# Shaping a nanobody against a Streptosporangiaceae ATP-binding protein

The target is an ATP-binding protein from Streptosporangiaceae, or possibly one domain of it: MEIKIGVQSVHRELVVETDLSAEEIEEELRKALASEKGVFSLTDTKGRRVVVPVDSLGFVEIGEDESRPVGFGGTL

The starting nanobody, numbered sequentially rather than by an antibody scheme, is: QVQLVESGGALVQPGGSLRLSCAASGFGFSTFFDRWYRQAPGKEREWVAGIDEEDGDISYEDSVEGRFTISRDDARNTVYLQMNSLKPEDTAVYYCTKFVRPRGTRLFPFYWGQGTQVTVSS

All the structures and binding outcomes here are computed predictions, not measurements.

## Charges along the target helix

The first trial is R101P, in the binder's CDR3 loop, where the arginine forms a salt bridge with E26 on a target helix. The variant is predicted to perform worse than the parent, meaning the best design so far, and is dropped. Proline makes no lasting contact with the target, and several interactions elsewhere rearrange. The lost charge pair is a likely cause, though proline may also constrain the loop.

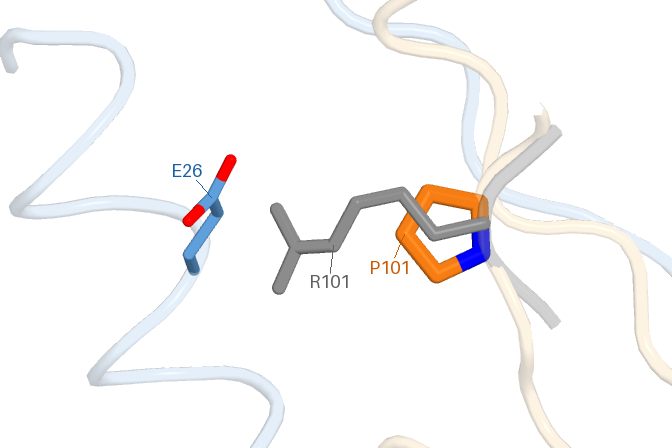
R101P beside target E26, with the old side chain in gray, the new one in orange and the target in blue. Throughout, dashed lines are the polar contacts of just the one model drawn; the discussion ignores those that don't recur across predictions.

E54R reverses the charge of a CDR2 glutamate that rests against target R30. Predicted affinity is similar to the parent's, so the glutamate stays. The arginine gains a salt bridge with target E27 but sits near the like charge of target R30, and polar contacts elsewhere disappear. The gains and losses may roughly cancel.

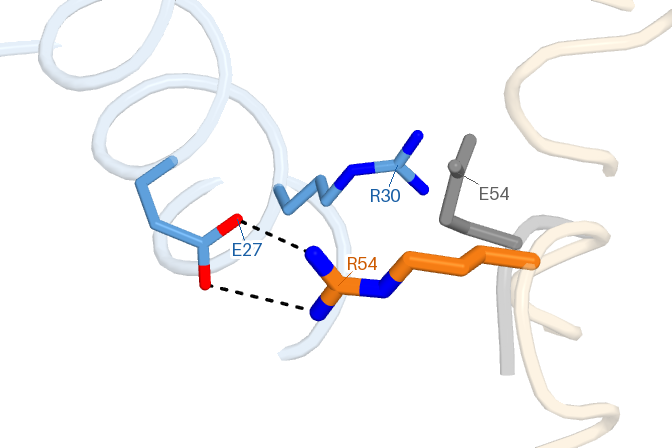
E54R with target E27 and R30.

## CDR1 and the end of the helix

F33Y/F110I alters two binder rings. F33, in CDR1, covers target L33 and A34, while F110, in CDR3, lies against target L57 and G58 and makes a backbone hydrogen bond to the latter. The prediction places the pair below the parent. The tyrosine touches only target L33, while the isoleucine keeps the old contacts and adds target F59. Either change could be responsible, and neither is kept.

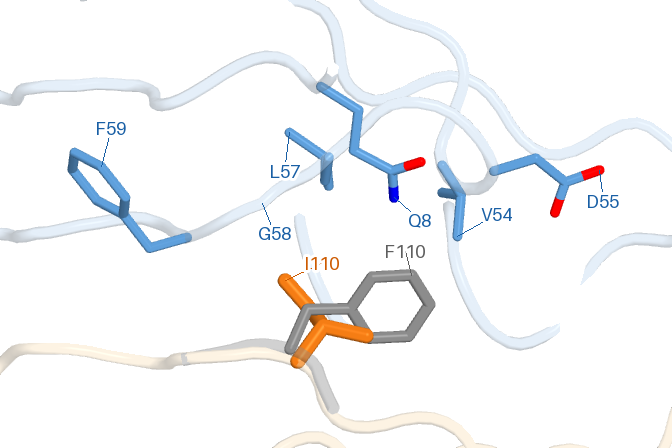
F110I among target residues including L57, G58 and F59.

F33L/D52R replaces the same CDR1 ring along with the CDR2 aspartate that forms a salt bridge with target R30. The predicted effect on binding is strongly unfavorable. The variant cannot be placed reliably on the target, so there are no new contacts to read. An arginine facing target R30 could be repelled, and leucine may cover the helix less well, but the trial does not separate these effects.

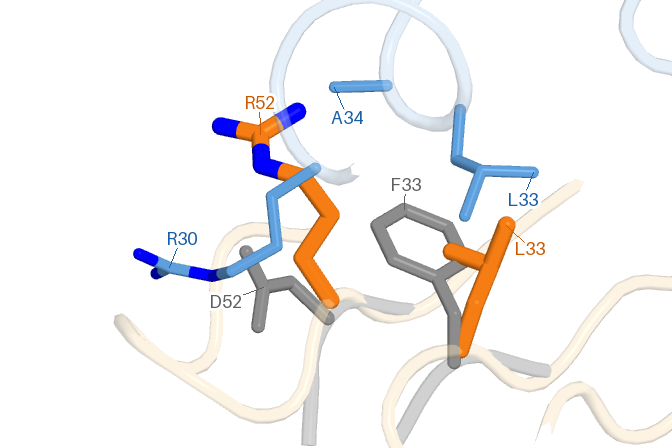
F33L/D52R laid onto the parent's pose, with target R30, L33 and A34.

F33A, on its own, trims the ring over target L33 and A34 to a methyl group. This binder is expected to hold the target more loosely than the parent does. Alanine still reaches target L33 but loses A34, and binder R35 and Y37 give up their polar bonds to target D55. The ring probably helps by spanning both helix residues, and it stays.

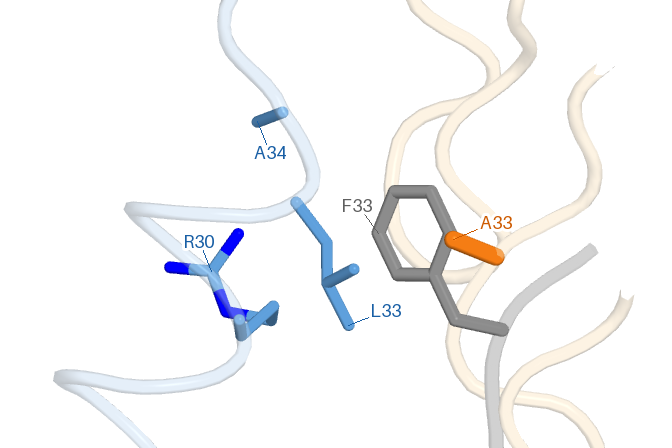
F33A with target R30, L33 and A34.

## CDR3 between helix and strand

R106F changes a CDR3 residue that leans on target I62 and shares a backbone hydrogen bond with it. Against the target, the variant is predicted to perform worse than the parent. Phenylalanine preserves both interactions, so the contacts do not explain the result. The arginine, which is retained, may simply suit the acidic surroundings better.

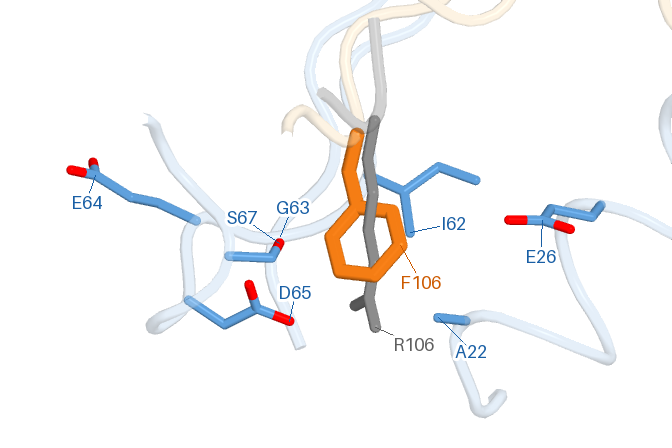
R106F near target residues including E26, I62, E64 and D65.

F99M puts a flexible, still hydrophobic side chain in place of a CDR3 ring that touches target L33 and L57. Predicted affinity is higher than the parent's, and this variant becomes the new parent. Methionine contacts target L29 instead, and binder F108 now reaches that leucine too. A better fit against the helix plausibly outweighs the polar bonds that binder R35 and Y37 lose with target D55.

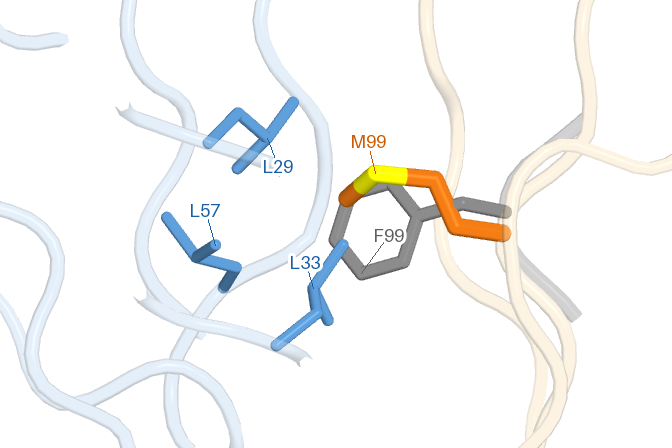
F99M with target L29, L33 and L57.

F108N replaces a CDR3 ring that sits against target E26, L29 and I62 while its backbone hydrogen-bonds to target V60. The computation puts it far below the parent. Asparagine keeps the backbone bond but none of the packing, and restored bonds to target D55 do not make up for it. The phenylalanine seems to fill a space between helix and strand that a small polar group cannot.

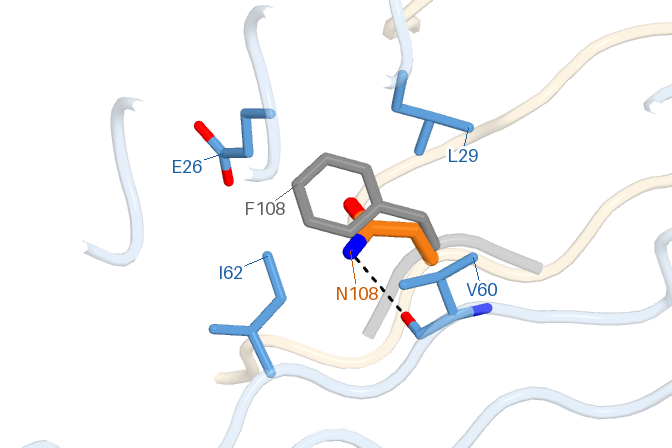
F108N with target E26, L29, V60 and I62.

F110L changes the CDR3 residue that, in this parent, touches target L57 and bonds to the backbone of target G58. The modelled effect is favorable for binding, and the change joins F99M in the parent. Leucine makes the same contacts, which leaves the gain unexplained, although a smaller hydrophobic group may fit more comfortably. The earlier isoleucine at this position came with F33Y, so the two cannot be compared directly.

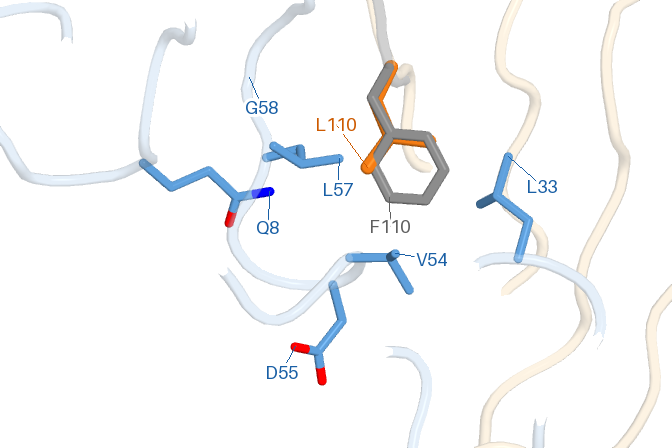
F110L near target residues including L33, V54, L57 and G58.

S59W/F108W introduces two tryptophans. Binder S59, in CDR2, hydrogen-bonds to the backbone of target A34, and binder F108 lies against target E26, L29 and I62. The variant is predicted to bind more loosely than the parent. Binder W59 trades the hydrogen bond for packing against the same alanine, while W108 keeps the phenylalanine's contacts. Added bulk at either site could be the cost, and both changes are dropped.

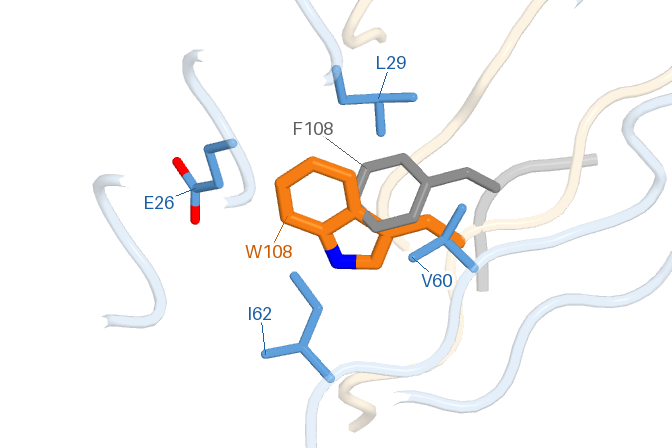
F108W, from the S59W/F108W pair, with target E26, L29, V60 and I62.

F108S/P109H changes that same CDR3 ring and the neighboring proline, which only grazes target G58 and F59. The variant is predicted to perform far worse than the parent, and no dependable bound arrangement emerges. Losing the ring would fit the F108N result, but removing the proline could also disturb the loop's shape.

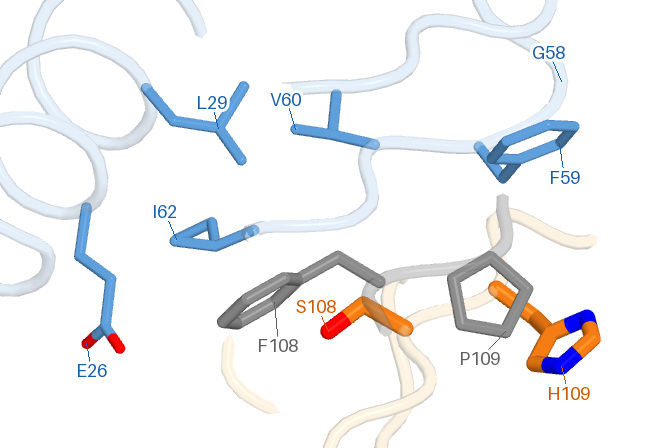
F108S/P109H laid onto the parent's pose, with target residues including L29, G58, F59 and I62.

F108W now comes alone, enlarging the ring that meets target E26, L29 and I62. Its computed affinity is lower than the parent's. Tryptophan holds those contacts and binder R106 picks up target E64, but binder R101 loses its salt bridge to target E26 and binder L110 leaves target L57. The larger ring appears to displace its neighbors, suggesting that size matters here as well as hydrophobicity.

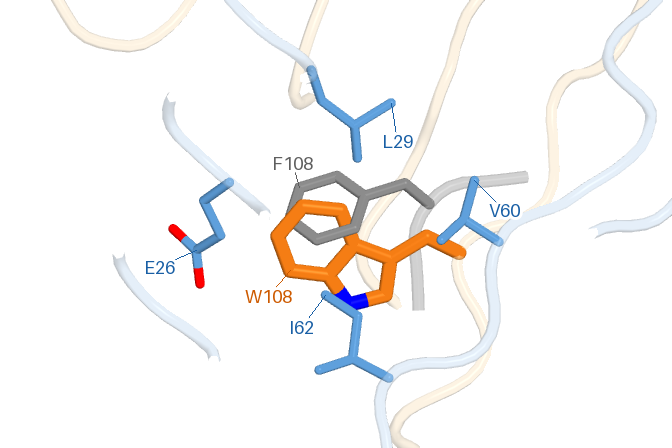
F108W alone, with target E26, L29, V60 and I62.

## The helix tip and the strand edge

R35I/P102L pairs a CDR1 change with one in CDR3. Binder R35 touches target L33 and hydrogen-bonds to its backbone, whereas binder P102 has no persistent contact with the target. The prediction places this variant above the parent, and both changes are carried forward.

Isoleucine keeps the packing against target L33, while binder W47, in the framework, takes over the hydrogen bond and also meets target A34. Binder L102 still finds no steady partner. It is tempting to credit a snugger fit around the isoleucine, but the leucine could act through the shape of CDR3, and neither change is tested alone.

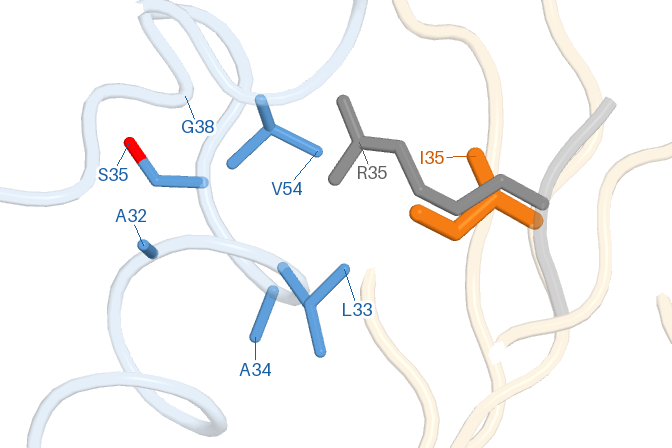
R35I near target residues including L33, A34, S35 and V54.

L107F enlarges a CDR3 side chain lying across F59 and E61 on the target strand. The predicted effect on binding is neutral, so the parent keeps its leucine. Phenylalanine touches the same two residues, while binder R106 gains a contact with target A22 and loses a hydrogen bond to target G63. The extra ring surface apparently adds little on this face of the strand.

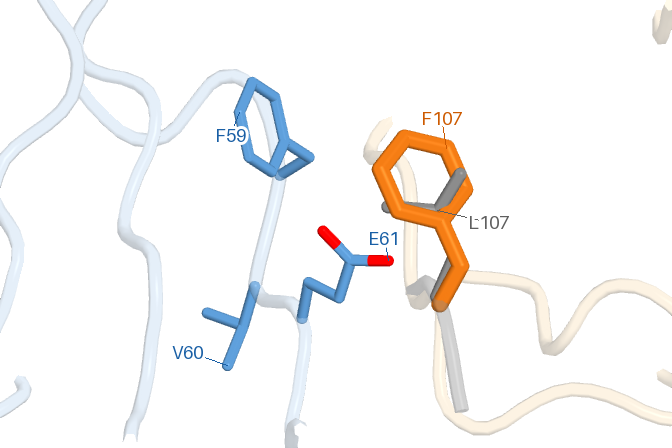
L107F with target F59, V60 and E61.

F108N returns on the current parent, where the ring contacts target E26 and I62 and the backbone pairs with target V60. The variant is expected to bind far more loosely than the parent. This time it has no reliable placement on the target at all. The changes adopted since the earlier attempt do not seem to have reduced the need for this ring.

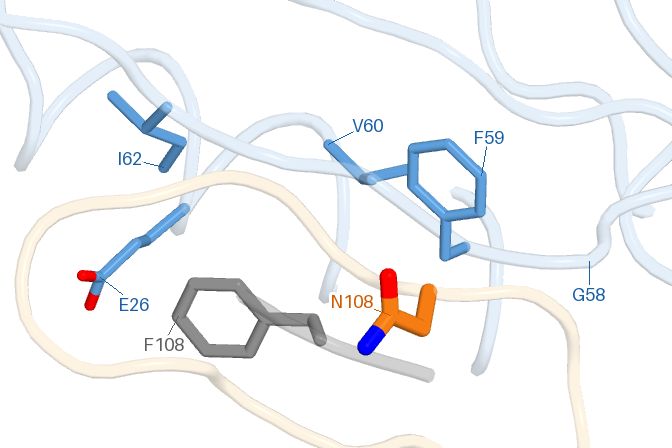
F108N laid onto the parent's pose, with target residues including E26, V60 and I62.

## CDR1 and CDR2 on the helix face

F33G removes the CDR1 side chain covering target L33 and A34. The variant is predicted to perform far worse than the parent. Glycine makes no stable contact, the binder shifts on the target, and binder D52 loses its salt bridge with target R30. Alanine, on an earlier parent, kept some packing and cost less, so the complete loss of the side chain or the added flexibility may unseat the loop.

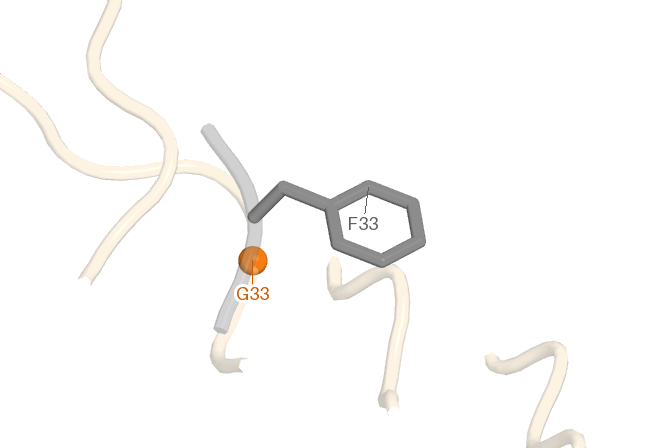
F33G with the parent laid onto the variant's pose, where no target residue is near enough to draw.

F32S changes the adjacent CDR1 ring, which lies along target E26, L29, R30 and L33. Predicted affinity is much lower than the parent's. Serine holds on to none of these residues, and a new contact between binder M99 and target L33 does not compensate. The ring probably buries the two target leucines and the nonpolar stems of their charged neighbors, a surface serine is too small and polar to cover.

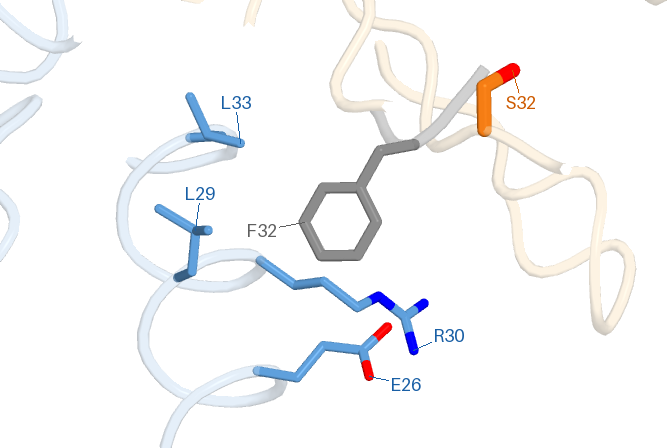
F32S with target E26, L29, R30 and L33.

D52G/L107I removes the CDR2 aspartate paired with target R30 and reshapes the CDR3 leucine over target F59 and E61. The computation puts the variant level with the parent, which stays unchanged. Glycine loses the contact, but binder E53 forms its own salt bridge with target R30. The isoleucine touches only target E61. A neighboring acid seems able to stand in for the aspartate, although the two changes could also offset each other.

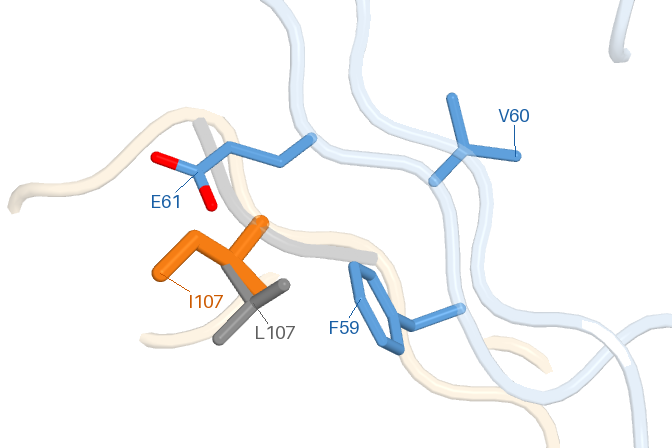
L107I with target F59, V60 and E61.

F33V/S59L replaces the ring over target L33 and A34, together with a CDR2 serine that now only brushes target A34. The predicted effect is strongly unfavorable for binding, and the pair is dropped. The binder moves, bringing the valine against target F72 and the leucine against target G71 and F72, near the end of the chain. A weakened hold on the helix would agree with the other changes at binder position 33, but S59L may contribute too.

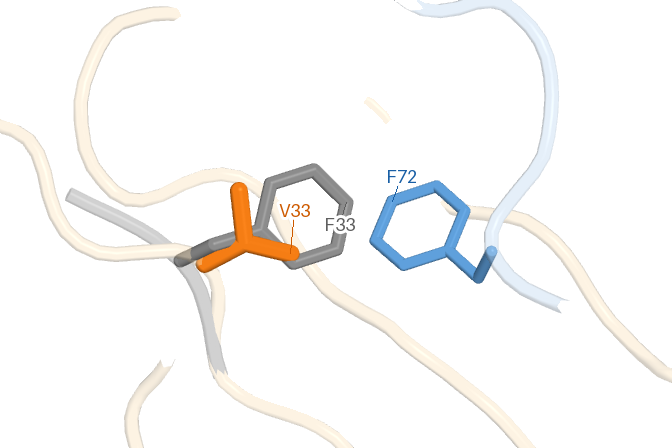
F33V with target F72, shown with the parent laid onto the variant's pose.

## The interface as a whole

The best design carries R35I/F99M/P102L/F110L and is predicted to bind far better than the starting nanobody, with a confidently modelled interface.

Its sequence is: QVQLVESGGALVQPGGSLRLSCAASGFGFSTFFDIWYRQAPGKEREWVAGIDEEDGDISYEDSVEGRFTISRDDARNTVYLQMNSLKPEDTAVYYCTKMVRLRGTRLFPLYWGQGTQVTVSS

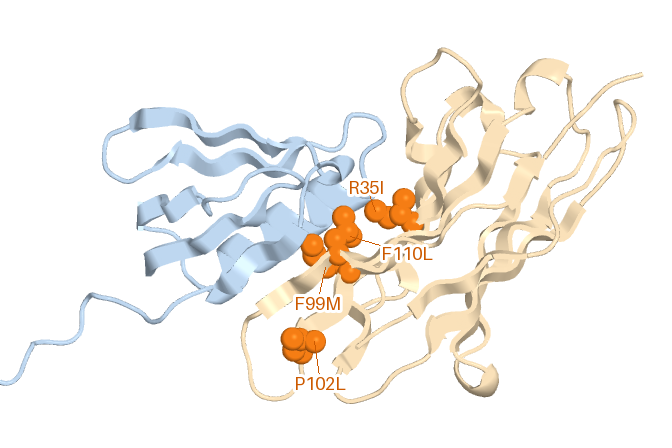
The final complex, with the target in pale blue, the binder in pale orange and the side chains of R35I/F99M/P102L/F110L as orange spheres.

The predictions favor a binder that covers the target helix from E26 to A34 with hydrophobic side chains and pairs its CDR3 backbone with the neighboring strand. That pairing links binder R106, F108 and L110 to target I62, V60 and G58, respectively. Backbone bonds alone appear insufficient, since F108N fares much worse even when its bond survives.

Three binder phenylalanines carry the packing: F32 along the helix, F33 at its end and F108 between helix and strand. Around them, the predictions prefer methionine at binder position 99 and leucine at 110 to the original rings. They also favor I35 and L102 as a pair, with binder W47 bonding to the backbone at the helix tip.

Among the binder's charged residues, the predictions support R101 opposite target E26, arginine over phenylalanine at 106, and probably an acidic CDR2 residue within reach of target R30. Binder positions 54 and 107 tolerate the changes tried. What they advise against is shrinking any of the three phenylalanines, putting a small polar residue at 32 or 108, crowding 108 with tryptophan, or placing proline at 101.